# Replacements in a minibinder against a Myxococcia sterol-binding protein

The binder covers a largely hydrophobic surface of a sterol-binding protein from Myxococcia, where short helices and their adjoining loops expose methionine, phenylalanine and leucine among polar neighbors. The binder itself is a helical protein of 90 residues.

Target sequence: MSEVKSTFEQIQERFDAGADLGDLAAVYVFKLGDDAGDWTLRIADGKGSVEEGAAEDGTCTINVSAENFVNMVSKKANPQMLFMTGKLKVTGNMGQALKLQKVLG

Starting binder: SELEREFEAVANRNFKLMDEFVEVHDKLAGDPKVAEQMNKAFLDVRDTFLKVRKEKYEEGLSPLESEIEAFKAAIELNKKYLAKYKALLN

Structures and outcomes alike are computed rather than measured, with each effect judged by comparing predicted interfaces.

At the start, binder helix 1 runs past target M81, Q80, M84 and L98. Helix 2 covers target F83, M84, T85, M94 and L98, and helix 3 reaches target M81 through F71. Every replacement is made in the binder, and each design is built on and compared with the best design so far.

## 1. M18N, H25I, L50I, R53N

With M18N and H25I in helix 1 and L50I and R53N in helix 2, predicted affinity falls sharply. N18 hydrogen-bonds to target Q80 but gives up the methionine's packing against M84. I25 loses target L98, although binder V22 picks it up, and both helix 2 positions draw away from target T85. The new hydrogen bond may be poor compensation for the lost nonpolar contact. The starting design stays.

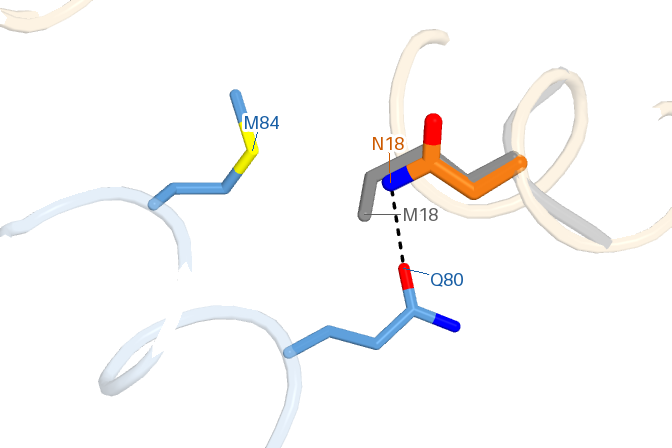
M18N beside target Q80 and M84, with the old binder laid onto the new pose, the old side chain gray, the new one orange and target residues blue. In every panel, a dashed line is a polar contact in that particular model; the description keeps to bonds found in a majority of the models.

## 2. H25Y

H25Y alone leaves predicted affinity about level. The histidine lies against target L98, whereas the tyrosine rests on G95, leaving L98 to binder V22. Binder F15 also loses target N78. The gains and losses seem to cancel, and the replacement is not kept.

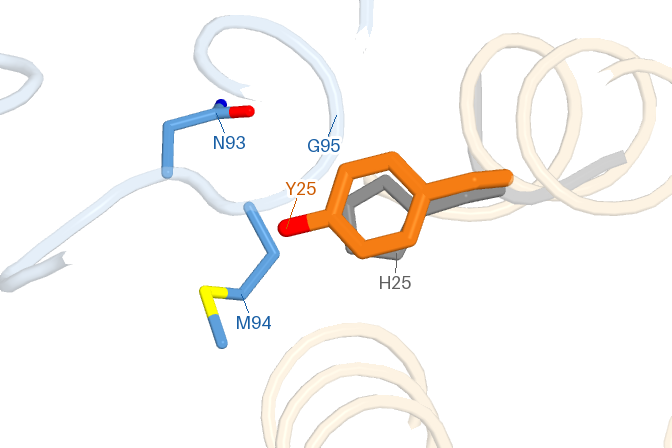
H25Y near target N93, M94 and G95, with the old binder laid onto the new pose.

## 3. F7Y, R46H, L50I, A74L

Combining F7Y, R46H, L50I and A74L gives a poorer predicted binder. Y7 keeps target M81, H46 keeps F83 and M84 while adding a hydrogen bond to the F83 backbone, and L74 in helix 3 reaches M84. Only I50 visibly loosens, just grazing target T85. The contacts do not clearly explain the decline, and nothing is carried forward.

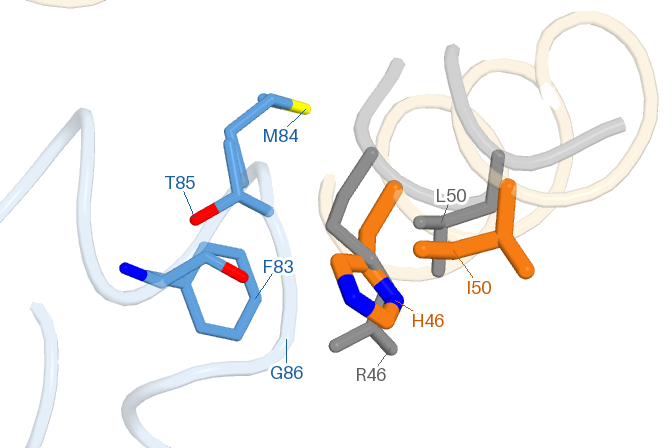
R46H and L50I beside target F83, M84, T85 and G86.

## 4. F42M

F42M, in helix 2, outperforms the starting design in silico. The methionine touches the same target residues as the phenylalanine: F83, M94 and L98. Around it, binder M18 gains F83, V22 gains L98 as H25 releases it, and F15 loses N78 but forms a backbone hydrogen bond with Q80. A flexible chain may fit this hydrophobic patch better than a rigid ring and let helix 1 settle. This becomes the best design so far.

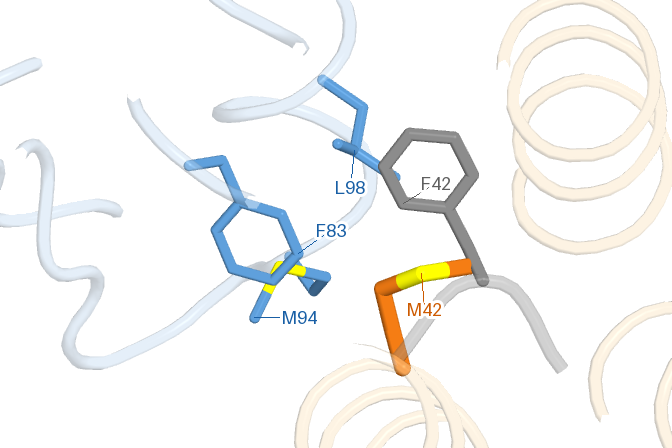
F42M against target F83, M94 and L98.

## 5. H25Y

When H25Y is added to the M42 design, predicted affinity rises. H25 now touches target G95, and the larger tyrosine spans both G95 and M94. Glycine has no side chain, so it leaves room for a ring to lie close to the backbone. The same replacement is neutral alongside F42, which suggests that its value depends on how position 42 seats the binder. Y25 is carried forward with M42.

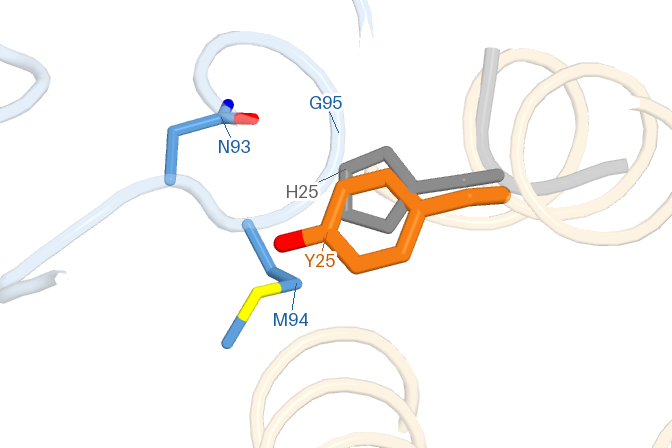
H25Y beside target N93, M94 and G95.

## 6. F15H, M42F, R46W, F71V

The design with F15H, M42F, R46W and F71V underperforms badly in silico. No reliable binding pose emerges, so its contacts are unknown. Previously, F15 and F71 cover target M81, while M42 and R46 flank F83. Thinning the first pair and placing rings at the second may disturb both regions. All four replacements are dropped.

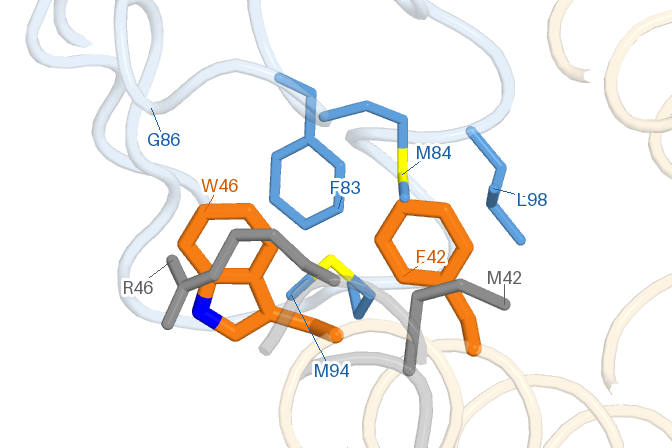
M42F and R46W with target F83, M84, G86, M94 and L98.

## 7. A74K

A74K, in helix 3, makes a much poorer predicted binder. The alanine only brushes target M84, yet with lysine the complex has no dependable pose. A long, charged side chain probably cannot be accommodated where the binder's helices meet this nonpolar residue. A74 stays.

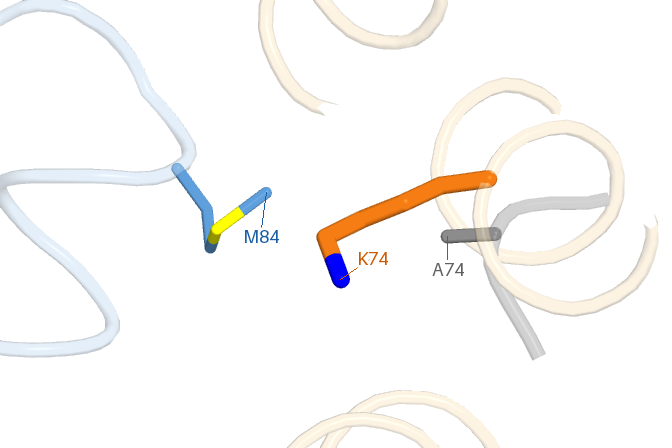
A74K near target M84.

## 8. D19N, V22P, N39H, L50T

Predicted affinity drops steeply with D19N, V22P, N39H and L50T. The binder cannot be placed with confidence. In the best design so far, D19 hydrogen-bonds to target Q80, V22 lies against L98 and K99, N39 bonds to the G92 backbone, and L50 covers T85. Proline in the middle of helix 1 is a plausible culprit because it interrupts helical hydrogen bonding, but it is not tested alone. The set is discarded.

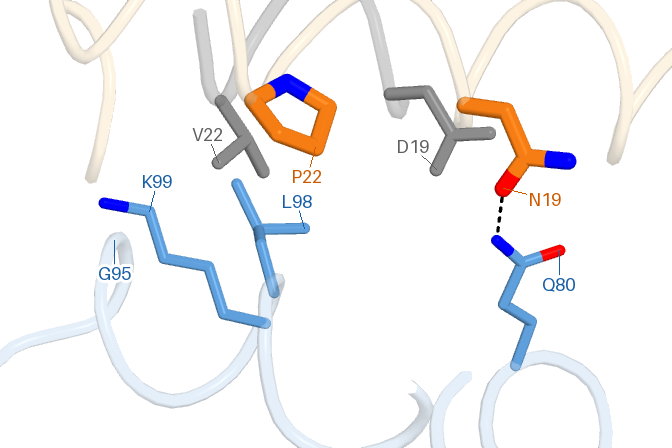
V22P and D19N with target Q80, G95, L98 and K99.

## 9. D19N, D26H, R46F, E67G

Together, D19N, D26H, R46F and E67G yield a far poorer predicted binder. Again the pose is unresolved. The replacements remove the acid that bonds to target Q80, the acid that forms a salt bridge with K99, and the arginine lying over F83 and M84. Glycine may also loosen helix 3 near target M81. Their effects cannot be separated, and none is kept.

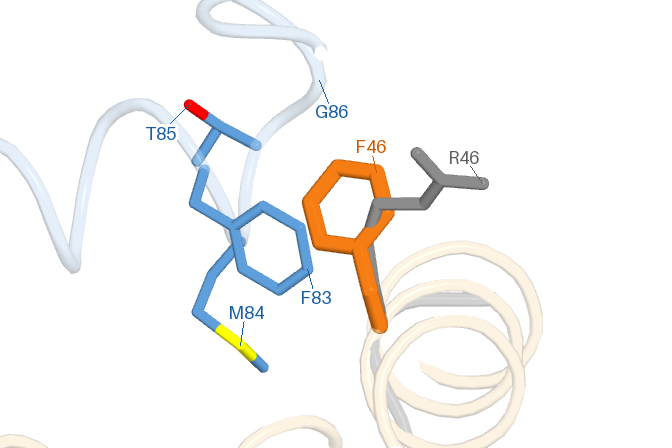
R46F near target F83, M84, T85 and G86, with the variant laid onto the earlier design's pose.

## 10. F15I, Y25N, D26L, R46Q

With F15I, Y25N, D26L and R46Q, the design underperforms by a wide margin in silico. I15 keeps target M81 but loses Q80, and N25 only skims G95. L26 touches target K99 without pairing with its charge, while Q46 bonds to the F83 backbone but leaves M84. Binder A11, F21 and V45 gain nonpolar contacts, apparently too little to offset these losses. The best design so far stands.

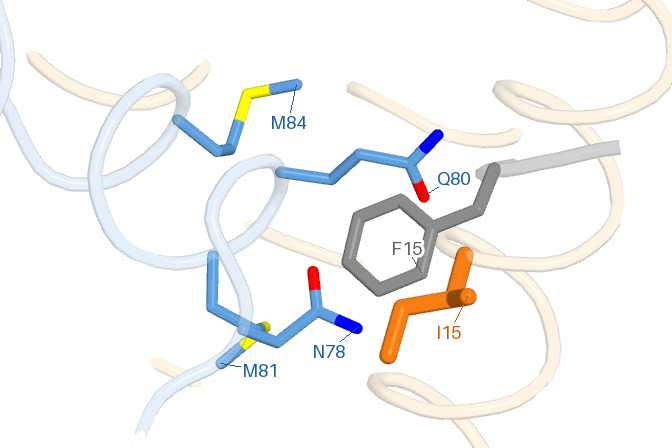
F15I beside target N78, Q80, M81 and M84.

## 11. A70G

A70G makes no appreciable difference to predicted affinity. Neither residue at this helix 3 position maintains contact with the target, so removing the methyl group takes nothing from the interface. A70 is retained.

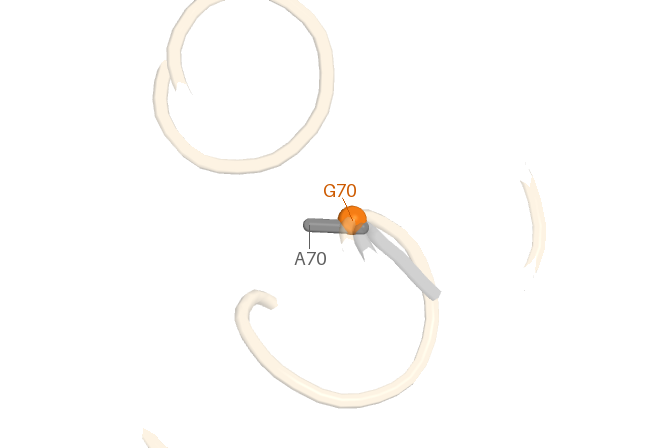
A70G, with no target residue close enough to be drawn.

## 12. L3V

L3V performs about as well in silico as the best design so far. The position lies at the start of helix 1, clear of the target with either side chain, which probably explains the tolerance. The replacement is not adopted here.

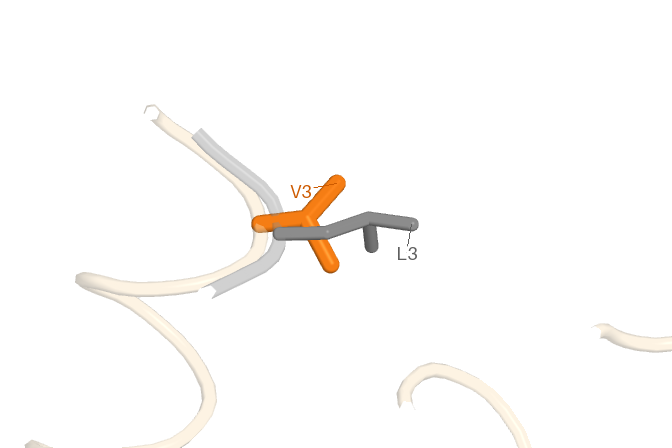
L3V, with no target residue near enough to show.

## 13. R53L

Predicted affinity holds steady with R53L. The arginine in helix 2 only grazes target T85, and the leucine does not engage it. That marginal contact appears to contribute little, and R53 stays.

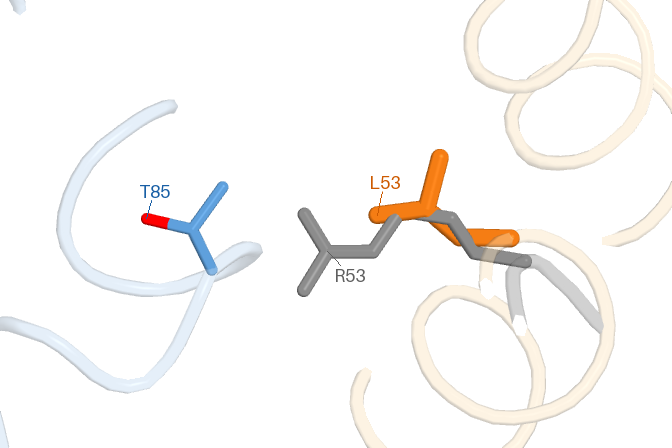
R53L near target T85.

## 14. N14L, D19E, Y25F, E67D

N14L, D19E, Y25F and E67D together make predicted affinity fall a long way. L14 gains packing against target M84, but the longer E19 loses the hydrogen bond to Q80. F25, lacking the hydroxyl, keeps target G95 and loses M94, while D67 slips away from M81. Even conservative replacements may upset contacts that depend on exact reach. None is carried forward.

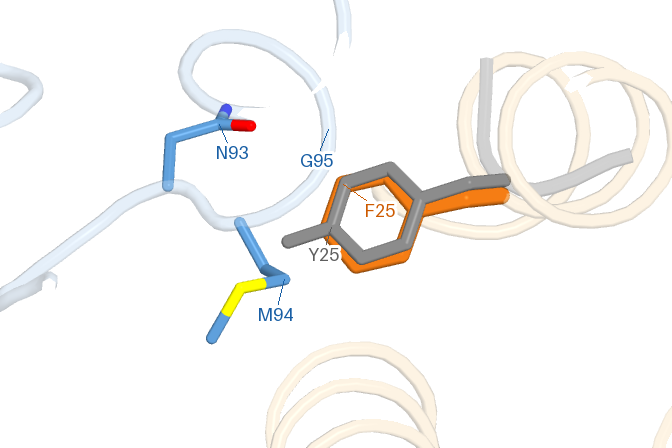
Y25F beside target N93, M94 and G95.

## 15. R46I

R46I alone produces a much poorer predicted binder. Isoleucine still touches target F83 and M84, but elsewhere binder M18 loses Q80, Y25 loses M94 and L43 loses F83. Arginine's long, flexible stem may lie across this surface in a way that a short, branched chain cannot, keeping the neighbors seated. Histidine, tryptophan, phenylalanine and glutamine here also appear only in poorer designs, though always with other replacements. R46 stays.

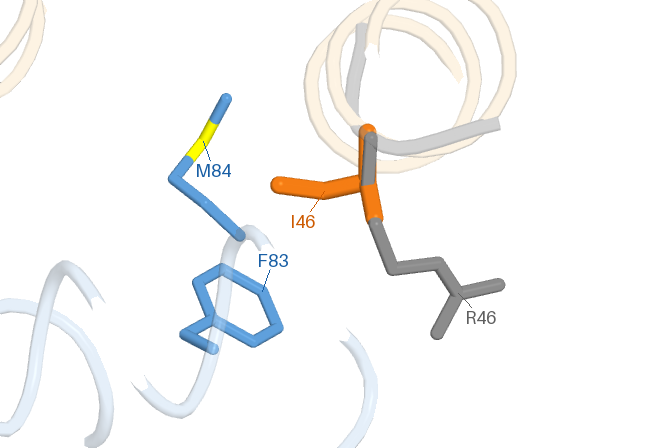
R46I against target F83 and M84.

## 16. D26N

With D26N, in helix 1, predicted affinity falls heavily. Asparagine is nearly the same size as aspartate but uncharged, and the salt bridge with target K99 dwindles to a faint contact. Binder Y25 also loses M94, and M42 loses F83. The charge pair seems to hold this end of the interface in place, so D26 is retained.

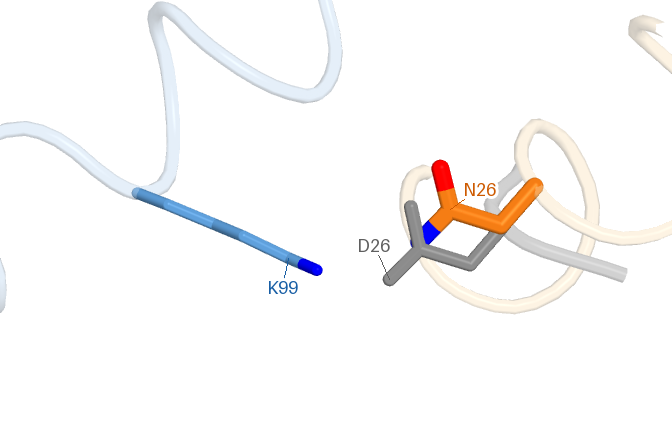
D26N facing target K99.

## 17. F49Y, L50V, E67R, A74I

The combination of F49Y, L50V, E67R and A74I strongly underperforms in silico. Y49 keeps target M84 and I74 gains it, but the shorter V50 loses T85 and R67 stays clear of the target. Farther away, binder M18 loses F83, Y25 loses M94 and N39 loses its bond to G92. Extra bulk around target M84 may shift the whole binder. The set is dropped.

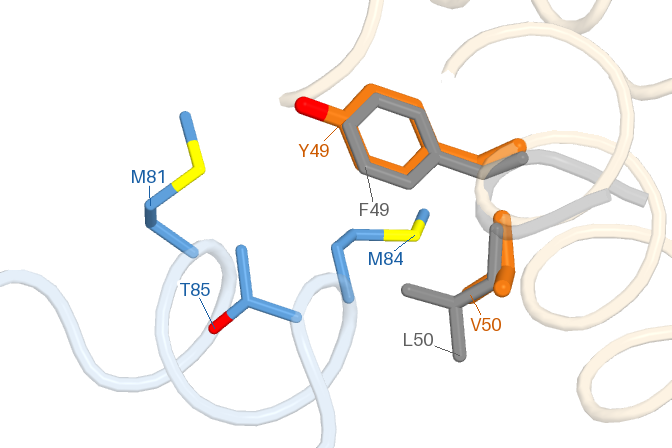
F49Y and L50V near target M81, M84 and T85.

## 18. L50E

L50E is a poorer predicted binder than the best design so far. Leucine rests against target T85, whereas glutamate makes no lasting contact, and binder Y25 loses M94 as well. This edge seems to favor leucine's nonpolar reach, consistent with the weak contacts of isoleucine and valine here. L50 stays.

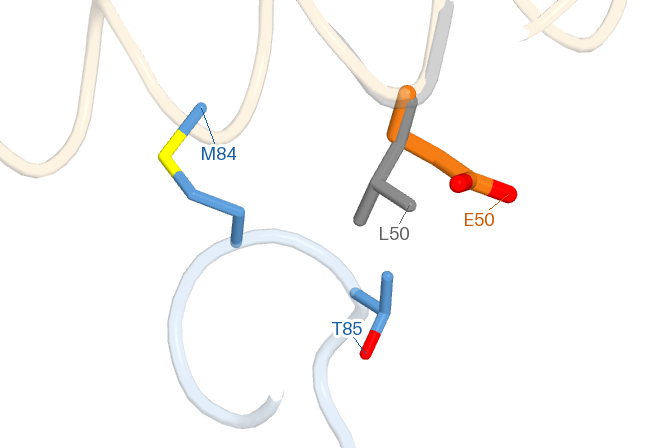
L50E near target M84 and T85.

## 19. L3V, N14M, K27A, L43N

With L3V, N14M, K27A and L43N, predicted affinity rises. M14 lies against target M84, which the asparagine only brushes, while N43 largely gives up the leucine's contacts with F83 and M94. V3 and A27 stay off the target. Binder F15 regains N78 and V22 gains G95, although M18 loses F83. Better coverage of M84 may help, but L14 also reaches it in the much poorer design 14, and no replacement can be credited separately. All four are kept.

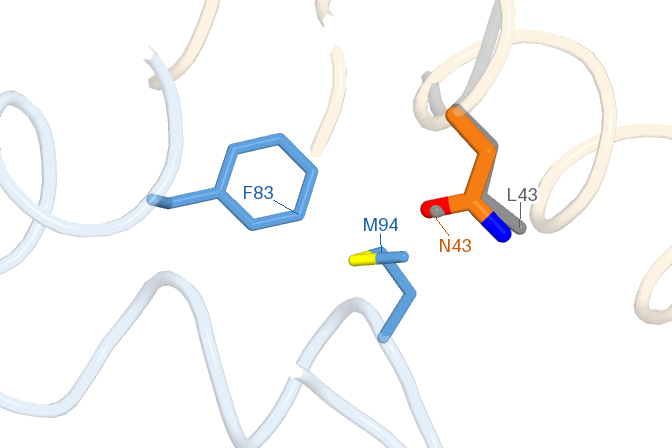
L43N beside target F83 and M94.

## The best design and what the target favors

Design 19 is the best overall, a far better predicted binder than the start, with a confidently modelled interface. It carries L3V, N14M, H25Y, K27A, F42M and L43N.

Final binder: SEVEREFEAVANRMFKLMDEFVEVYDALAGDPKVAEQMNKAMNDVRDTFLKVRKEKYEEGLSPLESEIEAFKAAIELNKKYLAKYKALLN

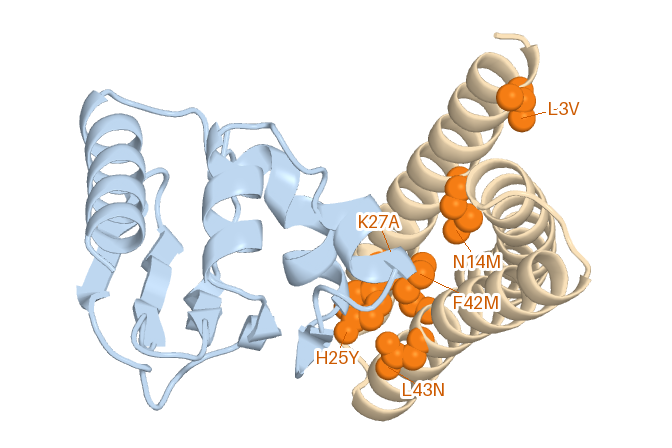
The whole final complex, with the target pale blue, the binder pale orange and side chains that differ from the start as orange spheres.

The predictions favor nonpolar coverage of the target's exposed hydrophobic residues. Binder F7, F15 and F71 surround target M81, and M14, M18 and F49 cover M84, though these assignments rest on contacts and combined replacements. Single replacements give firmer support to methionine at 42 against target F83, M94 and L98, arginine at 46 across F83 and M84, and leucine at 50 against T85. With M42 present, tyrosine is favored at 25, where it finally lies along target N93 to G95 and hydrogen-bonds to the M94 backbone.

Polar contacts border this patch. The best supported is the salt bridge from binder D26 to target K99, while D19 bonds to target Q80 and N39 to the G92 backbone. Binder positions 3, 53 and 70 tolerate the replacements tried. The predictions argue against neutralizing D26, swapping R46 for a short, branched side chain, or placing lysine at 74 or glutamate at 50.